# Fitting a nanobody to an acidic helix

How does a binder grip hydrophobic side chains that sit among carboxylates? Covering a leucine or a methionine is generally favorable, but stripping water from a neighboring glutamate has a cost. That is the problem at this largely helical site on a methylated-DNA-[protein]-cysteine S-methyltransferase DNA binding domain-containing protein from Bacillales.

Target sequence: MTPFTERVIQLIQNIPEGKVATYGQIASLAGSPRAARQVVRILHSMSKKYQLPWHRVINAQGKIGLKDEQSYYEQLMRLEAEGIAFGQHDWIDLEIFQWKTDKDRC

Starting nanobody (VHH) sequence: QWQLVESGGGLVQAGGSLRLSCTASGFTFSKNAFGWYRQTAGNEREWVAFISKEGRAHYADSVKGRFTISRDNAKNTVYLQMNSLKPEDTAVYYCATADASNPDDLSWGQGTPVTVSS

Folding the sequences together gives this model.
């Protein structure tokens, strides 16, 4: 496992309940800001093995990015249970719900 | 933390109907979305229907127009009305909800078997 992958796994494991992170946010925090697609691949391949809270990672538009309806509604269900509020067309307001890390507060 | 009990399954002929119930106990039924899933032998669970805490329903393509999900918050119960049943609908049916304290999996009932004979 690469050091980038290890950092991504640790970051995702640390997203607080009731908050979300974007794929690009995780890539940037893990040291490779342009690697958002690699974050998506890590979530796909590693979430079950490492029991990741994959449901807490969404796209930069504040939307669930999954195409598969089963995964889409599972993610929506899990986020609602954590207190995430959904607006029109299942939009999540990142100003309210995005994870604010120490690096982001500089 | 959630306790989910499905009922209403059984043997029915093709073209027939069944109504499944899922009685839930937990912290706050009215604040949770629920789903119905089904599983055939040798396969993973397949999503069937979703109902939001506000009552918005969504369905898998294979059941649209035939199945209706609903909820009664006063009875802590989610329903699946299954009409025009086909042999392909034969499965064990599970209801599920999310538990924020367990991010690894949904909370599941034990399931209720449905058999649709041709």
């Amino acid at each position: 496992m690469t050091p980038f992958t290890e950092r991504v796994i640790q970051l995702i494991q640390n997203i607080p309940e009731g908050k979300v992170a974007t794929y690009g946010q995780i890539a940037s925090l893990a040291g490779s800001p342009r690697a958002a697609r690699q974050v998506v691949r890590i979530l796909h391949s590693m979430s079950k093995k490492y029991q990741l809270p994959w449901h807490r990672v969404i796209n930069a538009q504040g939307k669930i990015g999954l195409k598969d309806e089963q995964s889409y509604y599972e993610q929506l269900m899990r986020l609602e249970a954590e207190g995430i509020a959904f607006g029109q067309h299942d939009w999540i307001d990142l100003e309210i719900f995005q994870w604010k890390t120490d690096k982001d507060r500089c | 933390q959630w306790q989910l009990v499905e009922s209403g399954g059984g043997l029915v002929q093709a073209g027939g109907s069944l109504r499944l119930s899922c009685t839930a106990s937990g912290f706050t039924f009215s604040k949770n979305a629920f789903g119905w899933y089904r599983q055939t032998a040798g396969n993973e669970r397949e999503w069937v229907a979703f109902i939001s805490k506000e009552g918005r329903a969504h369905y898998a393509d294979s059941v649209k127009g035939r199945f209706t999900i609903s909820r009664d918050n006063a009875k802590n119960t989610v329903y699946l009305q299954m009409n025009s049943l086909k042999p392909e609908d034969t499965a064990v049916y599970y209801c599920a909800t999310a538990d924020a304290s367990n991010p690894d999996d949904l909370s599941w009932g034990q399931g209720t078997p449905v058999t649709v004979s041709s």

All structures and binding outcomes here are computed predictions, and none comes from an assay. Numbering runs sequentially along each chain and follows no antibody scheme. Every replacement is in the binder, and each design is built on and compared with the reference, meaning the best design so far.

At the outset, the binder's Trp47, Phe50 and His58 gather around target Tyr73, while its Ala33, Phe50 and Ala98 meet target Met77.

## The CDR3 tip and the helix face

Does aspartate in place of Ala100, with threonine in place of Asn102, make a better or a worse binder? A far worse one, by prediction. In the reference's CDR3, Ala100 rests against target Glu82 and Asn102 grazes target Arg78. The variant cannot be placed reliably on the target. Repulsion between the new aspartate and target Glu82 is plausible, but neither replacement is tested alone.

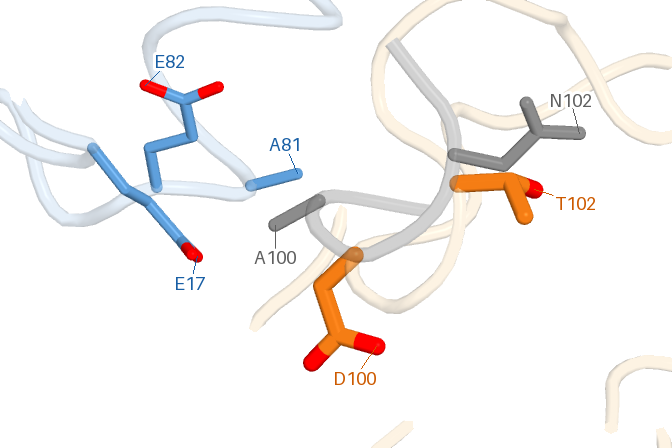
Aspartate in place of Ala100 and threonine in place of Asn102, with old side chains gray, new ones orange, and target Glu17, Ala81 and Glu82 blue. Only one of the repeated predictions is pictured each time, with dashes for its possible hydrogen bonds; a bond that most other predictions lack is treated as absent in the text.

True or false: methionine in place of Gly35, with arginine in place of Ser52, would favor binding? True, as modelled, and this design becomes the reference. In CDR1, Gly35 hardly reaches target Met77, whereas methionine lies against target Tyr73, Glu74 and Met77. In CDR2, Ser52 has no lasting partner, whereas arginine leans on target Leu76 and forms a salt bridge with target Asp90. Binder Tyr37 also gains a hydrogen bond to target Glu74. Filling a gap and pairing charges may both contribute.

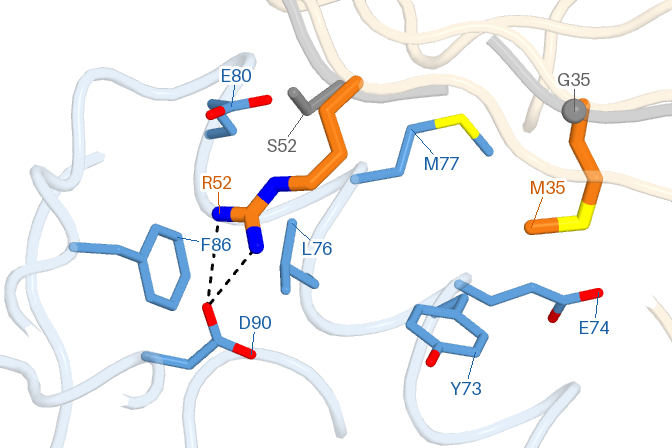
Methionine in place of Gly35 and arginine in place of Ser52, near target Tyr73, Glu74, Leu76, Met77 and Asp90.

Tyrosine in place of Met35, methionine in place of both His58 and Ala96, and isoleucine in place of Ala98: good idea or bad? Bad, since predicted binding drops steeply. No dependable binding geometry emerges. In the reference, His58 hydrogen-bonds to target Tyr73, and the other replaced residues all lie by target Met77. Losing the histidine's bond or crowding that methionine could be responsible.

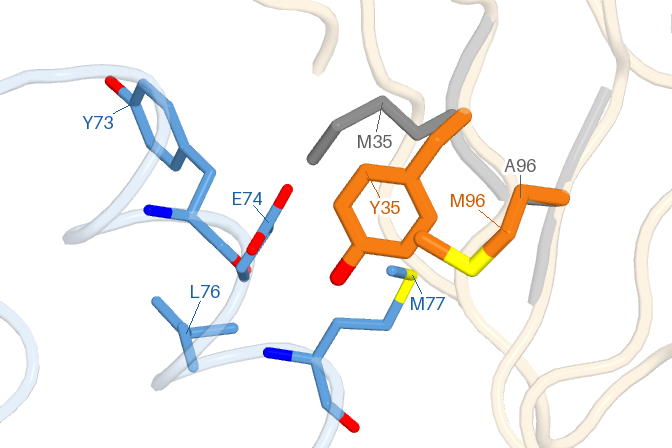
Tyrosine in place of Met35 and methionine in place of Ala96, overlaid on the earlier pose with target Tyr73, Glu74, Leu76 and Met77.

Does tyrosine in place of Arg52, with serine in place of Asp104, hurt or help? It hurts predicted binding. Tyrosine keeps the contact with target Leu76 but offers target Asp90 a hydrogen bond instead of a salt bridge. In CDR3, Asp104 only brushes target Gln51 and Arg78, while Ser104 makes a backbone hydrogen bond with the latter. The lost charge pair is a likely cause, though the serine's effect cannot be separated.

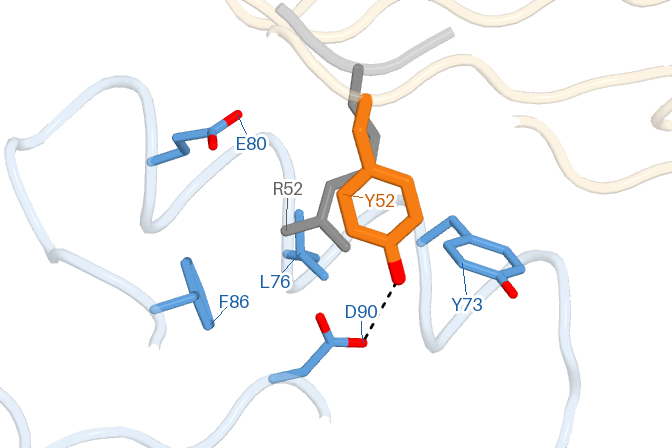
Tyrosine in place of Arg52, among target Tyr73, Leu76, Glu80, Phe86 and Asp90.

Is it an upgrade to put asparagine in place of Arg52, valine in place of Thr97, tryptophan in place of Ala98 and aspartate in place of Leu106? No, it is a large predicted downgrade, with no trustworthy model of the complex. In the reference, Ala98 and Leu106 cover target Met77 and Arg78, and Thr97 skims that methionine. Added bulk or charge may fit poorly there, and asparagine cannot reproduce the salt bridge to target Asp90.

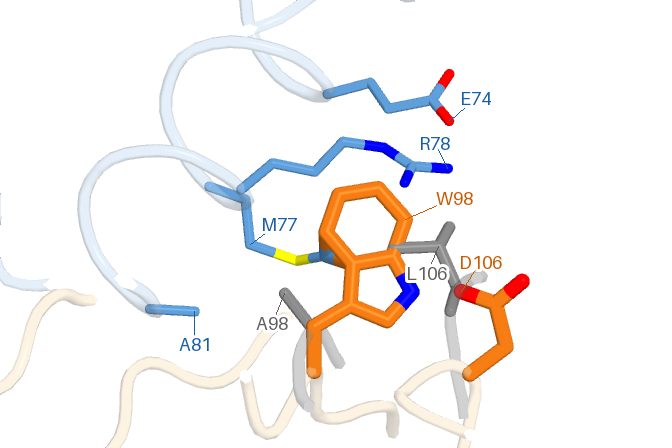
Tryptophan in place of Ala98 and aspartate in place of Leu106, with target Glu74, Met77, Arg78 and Ala81.

## Around target Leu76 and Met77

Would you classify tyrosine in place of Phe50 as affinity-enhancing, affinity-reducing or neutral? Affinity-reducing, according to the prediction. This CDR2 phenylalanine touches target Tyr73, Leu76 and Met77, and tyrosine loses the leucine contact while keeping the others. The only chemical addition is a hydroxyl, which suggests that this hydrophobic spot poorly accommodates a longer ring system with a polar tip.

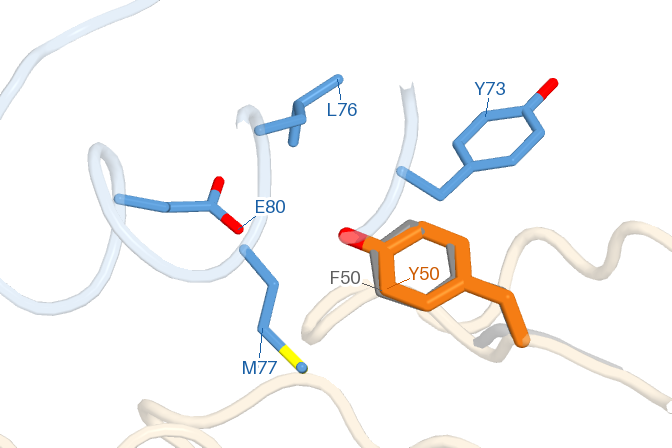
Tyrosine in place of Phe50, beside target Tyr73, Leu76, Met77 and Glu80.

Is the binder better or worse with threonine in place of Ala33 and glutamine in place of Arg52? It is predicted to be much worse, and its position on the target becomes uncertain. Ala33 in CDR1 sits against target Met77, where a branched side chain may lack room. Glutamine also lacks the charge that Arg52 presents to target Asp90. Either change could matter.

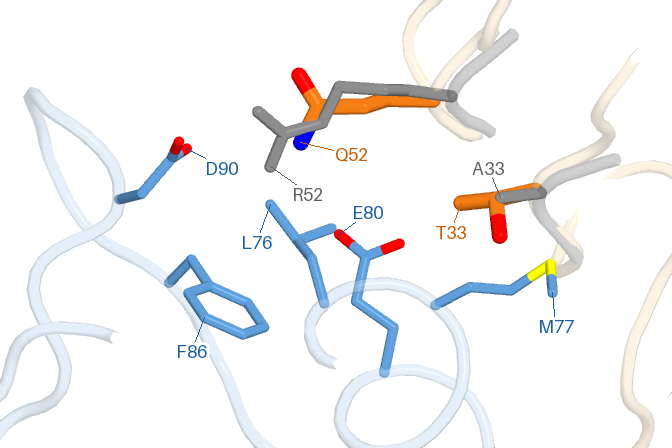
Glutamine in place of Arg52 and threonine in place of Ala33, near target Leu76, Met77, Glu80 and Asp90.

True or false: phenylalanine in place of Ala96 would favor binding? False; it is expected to disfavor binding. At the base of CDR3, alanine scarcely meets target Met77. Phenylalanine does press against it, but binder Leu106 loses its own contact with that residue. The ring seems to displace existing packing.

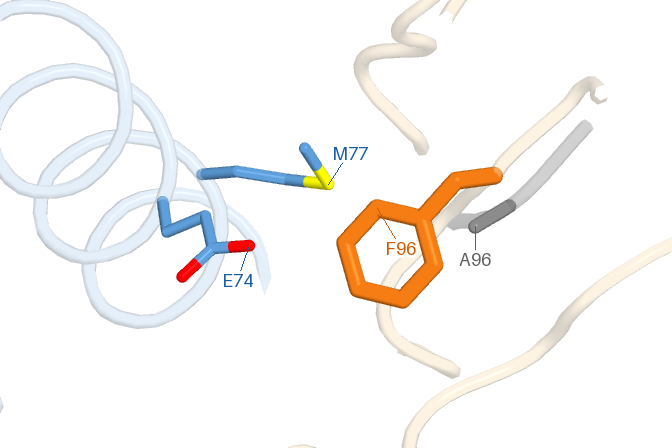
Phenylalanine in place of Ala96, with target Glu74 and Met77.

How about leucine in place of Arg52: good idea or bad? Bad, as computed binding falls sharply. Leucine still touches target Leu76 but cannot pair with target Asp90, which binder Arg56 takes up instead. Binder Tyr37 also loses its packing against target Gln70 and its hydrogen bond to target Glu74. This lone replacement suggests that hydrophobic contact is insufficient at position 52, and that a neighboring arginine does not compensate.

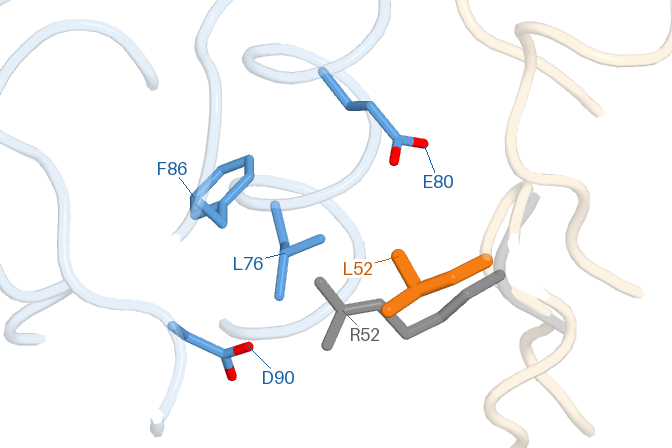
Leucine in place of Arg52, with target Leu76, Glu80, Phe86 and Asp90.

Is a design with leucine in place of Phe34, proline in place of Met35, glutamine in place of Asp105 and tyrosine in place of Leu106 an upgrade? No, the prediction is a severe downgrade, without a credible bound arrangement. Phe34 and Asp105 are marginal contacts in the reference, but Met35 and Leu106 both lie on target Met77. Proline may distort the binder's strand and tyrosine may crowd the helix, although no single cause is isolated.

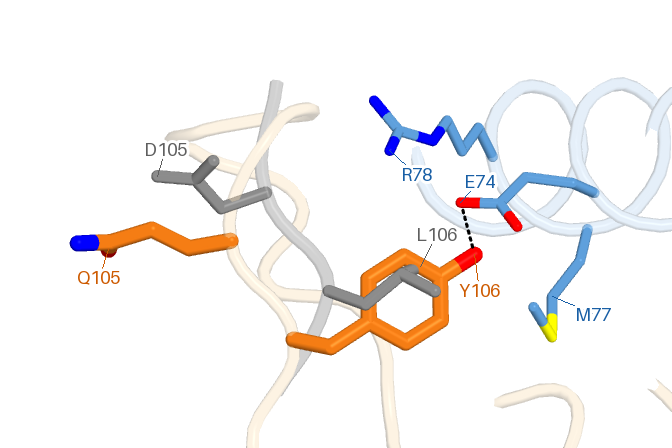
Tyrosine in place of Leu106 and glutamine in place of Asp105, near target Glu74, Met77 and Arg78.

## CDR3 and the rim of the site

Is lysine in place of Pro103 affinity-enhancing, affinity-reducing or neutral? Neutral, as computed, so the reference keeps its proline. Pro103 has a backbone hydrogen bond with target Arg78, while lysine finds no stable partner. That bond appears to be dispensable.

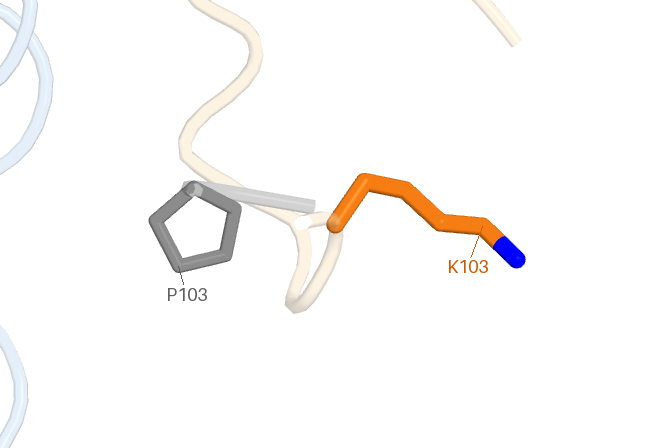
Lysine in place of Pro103, with the old binder laid onto the new pose and no target residue near enough to draw.

Does tyrosine in place of Asp104 give a better or a worse binder? A better one, by prediction, and it becomes the reference. Aspartate only skirts target Gln51 and Arg78, whereas tyrosine settles against Gln51 and Leu52 in a target loop. The broad ring probably adds useful contact at the rim, even though binder Tyr37 loses its hydrogen bond to target Glu74.

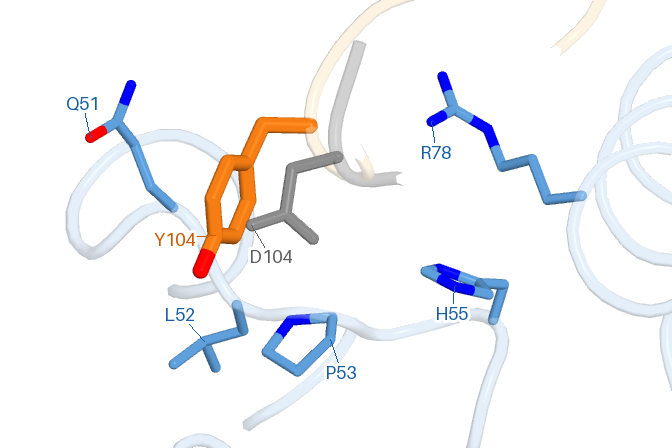
Tyrosine in place of Asp104, with target Gln51, Leu52, Pro53, His55 and Arg78.

True or false: leucine in place of Ala100 would favor binding? False; predicted binding stays about the same, and the reference stands. Contact at this position shifts from target Glu82 to target Ala81. Binder Tyr37 regains its bond to target Glu74, and binder Tyr104 reaches target Ser47 and Lys48. However, the binder's Ala98 and Leu106 let go of target Met77 and Glu74, respectively, so gains and losses may cancel.

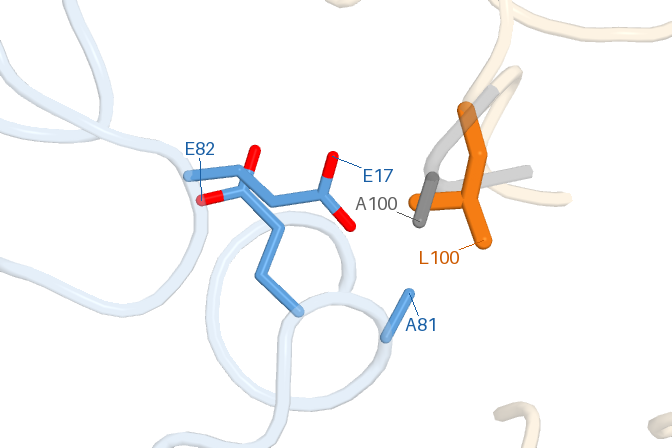
Leucine in place of Ala100, near target Glu17, Ala81 and Glu82.

## The acidic patch and its neighboring loops

Lysine in place of Ala33, with glutamate in place of Asp105: good idea or bad? Bad, with a large fall in modelled binding. Lysine keeps alanine's contact with target Met77, reaches target Leu76 and forms a salt bridge with target Glu80. Yet the binder's Phe50 and Arg52 both lose hold of that leucine. Position 105 remains at the fringe of target Arg78. Lysine may be pushing established contacts aside, so a new salt bridge is no guarantee of a gain.

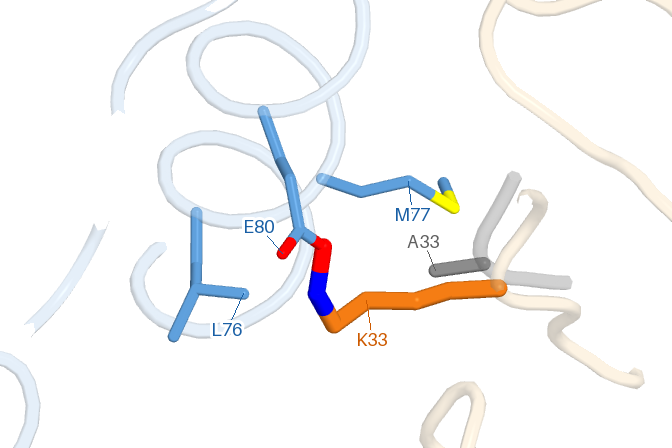
Lysine in place of Ala33, beside target Leu76, Met77 and Glu80.

Does asparagine in place of Arg52, with threonine in place of Tyr104, hurt or help? It is predicted to hurt. Asparagine gives up target Leu76 and Asp90 and merely grazes target Glu80, leaving binder Arg56 to pair with the aspartate. Threonine retains target Gln51 but loses target Leu52. Both shorter side chains seem to sacrifice useful reach.

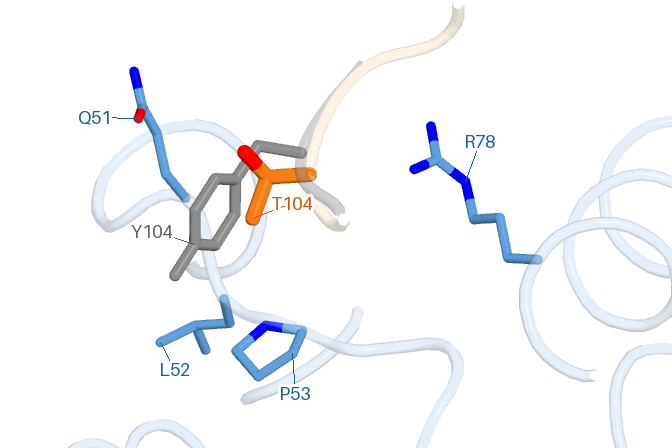
Threonine in place of Tyr104, with target Gln51, Leu52, Pro53 and Arg78.

Is it an upgrade to combine histidine in place of Asn32, isoleucine in place of Lys53, leucine in place of Ala100 and proline in place of Asn102? Yes, it is a predicted upgrade, and all four are carried forward. Isoleucine preserves lysine's packing against target Glu80 and adds a backbone hydrogen bond to it. Leucine spans target Ala81 and Glu82, where alanine meets only the latter. His32 and Pro102 lightly touch target Ala81 and Gln51, respectively, whereas neither asparagine has a steady contact.

Nearby, binder Tyr104 gains target Pro53, and binder Pro103 trades its bond with target Arg78 for packing against target Gln51. The new proline may stiffen CDR3, but the credit cannot be assigned, and Leu100 alone is predicted to be neutral.

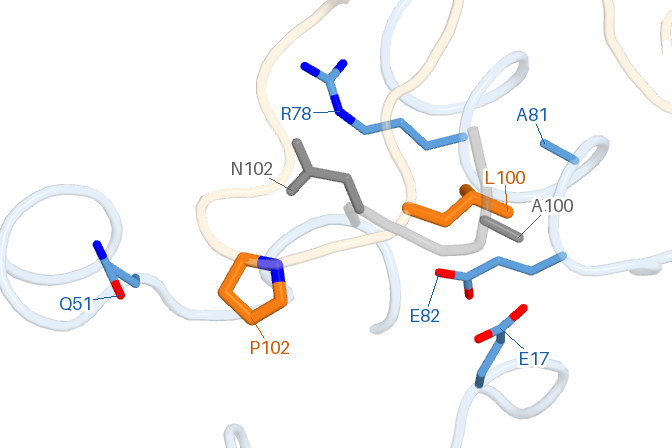
Leucine in place of Ala100 and proline in place of Asn102, near target Gln51, Arg78, Ala81 and Glu82.

On this reference, is leucine in place of Arg52 affinity-enhancing, affinity-reducing or neutral? Strongly affinity-reducing, as modelled. Arginine now bridges to both target Glu80 and Asp90, while leucine only rests against target Leu76 and Glu80. Binder Arg56 again picks up target Asp90, and binder Met35 loses target Tyr73. The repeated result suggests that this patch needs arginine's charge and reach.

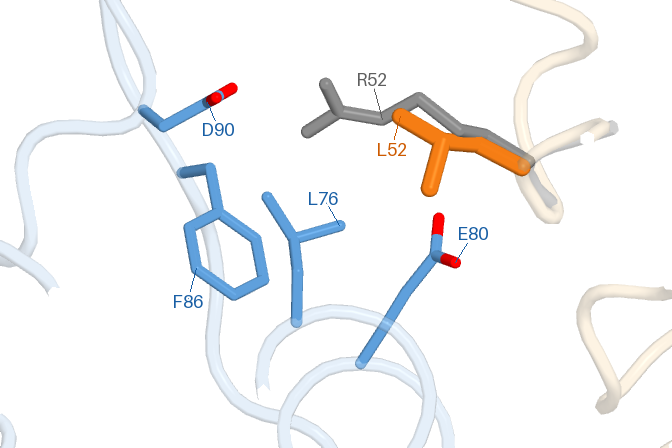
Leucine in place of Arg52, among target Leu76, Glu80, Phe86 and Asp90.

## The whole interface

The best design overall carries His32, Met35, Arg52, Ile53, Leu100, Pro102 and Tyr104. It is predicted to bind far better than the starting nanobody, and its interface is modelled with confidence.

Its sequence: QWQLVESGGGLVQAGGSLRLSCTASGFTFSKHAFMWYRQTAGNEREWVAFIRIEGRAHYADSVKGRFTISRDNAKNTVYLQMNSLKPEDTAVYYCATADLSPPYDLSWGQGTPVTVSS

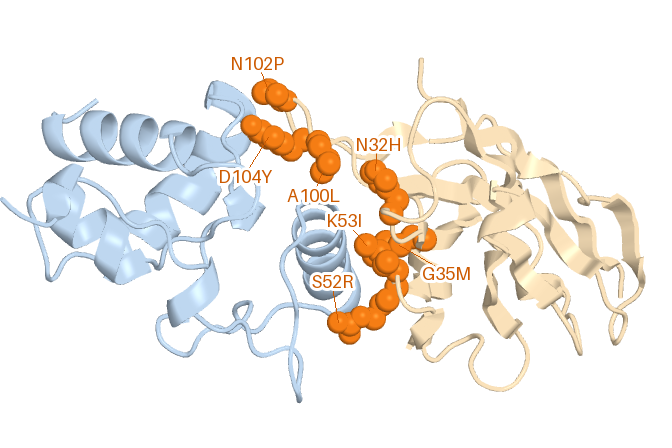
The final complex, with the target pale blue, the binder pale orange and side chains that differ from the start as orange spheres.

The predictions favor a close, largely hydrophobic fit around target Tyr73, Leu76 and Met77. The binder supplies it with flexible Met35, aromatic Phe50, aliphatic Leu106 and small alanines at 33 and 98, while its Tyr37, Trp47 and His58 add packing and hydrogen bonds along the helix. They also favor a long, positive arginine at binder position 52, facing target Glu80 and Asp90, and an aromatic ring at binder position 104, against target Leu52, Pro53 and His55. The binder's Ile53 and Leu100 extend the packing, but are favored only as part of a group with His32 and Pro102.

The predictions argue against a neutral side chain at binder position 52, an added hydroxyl at 50 and a bulky ring at 96. Less certainly, because the replacements come in combinations, they discourage enlarging 33 or 98, putting proline or tyrosine at 35, replacing Leu106 with aspartate or tyrosine, and placing an acid at 100.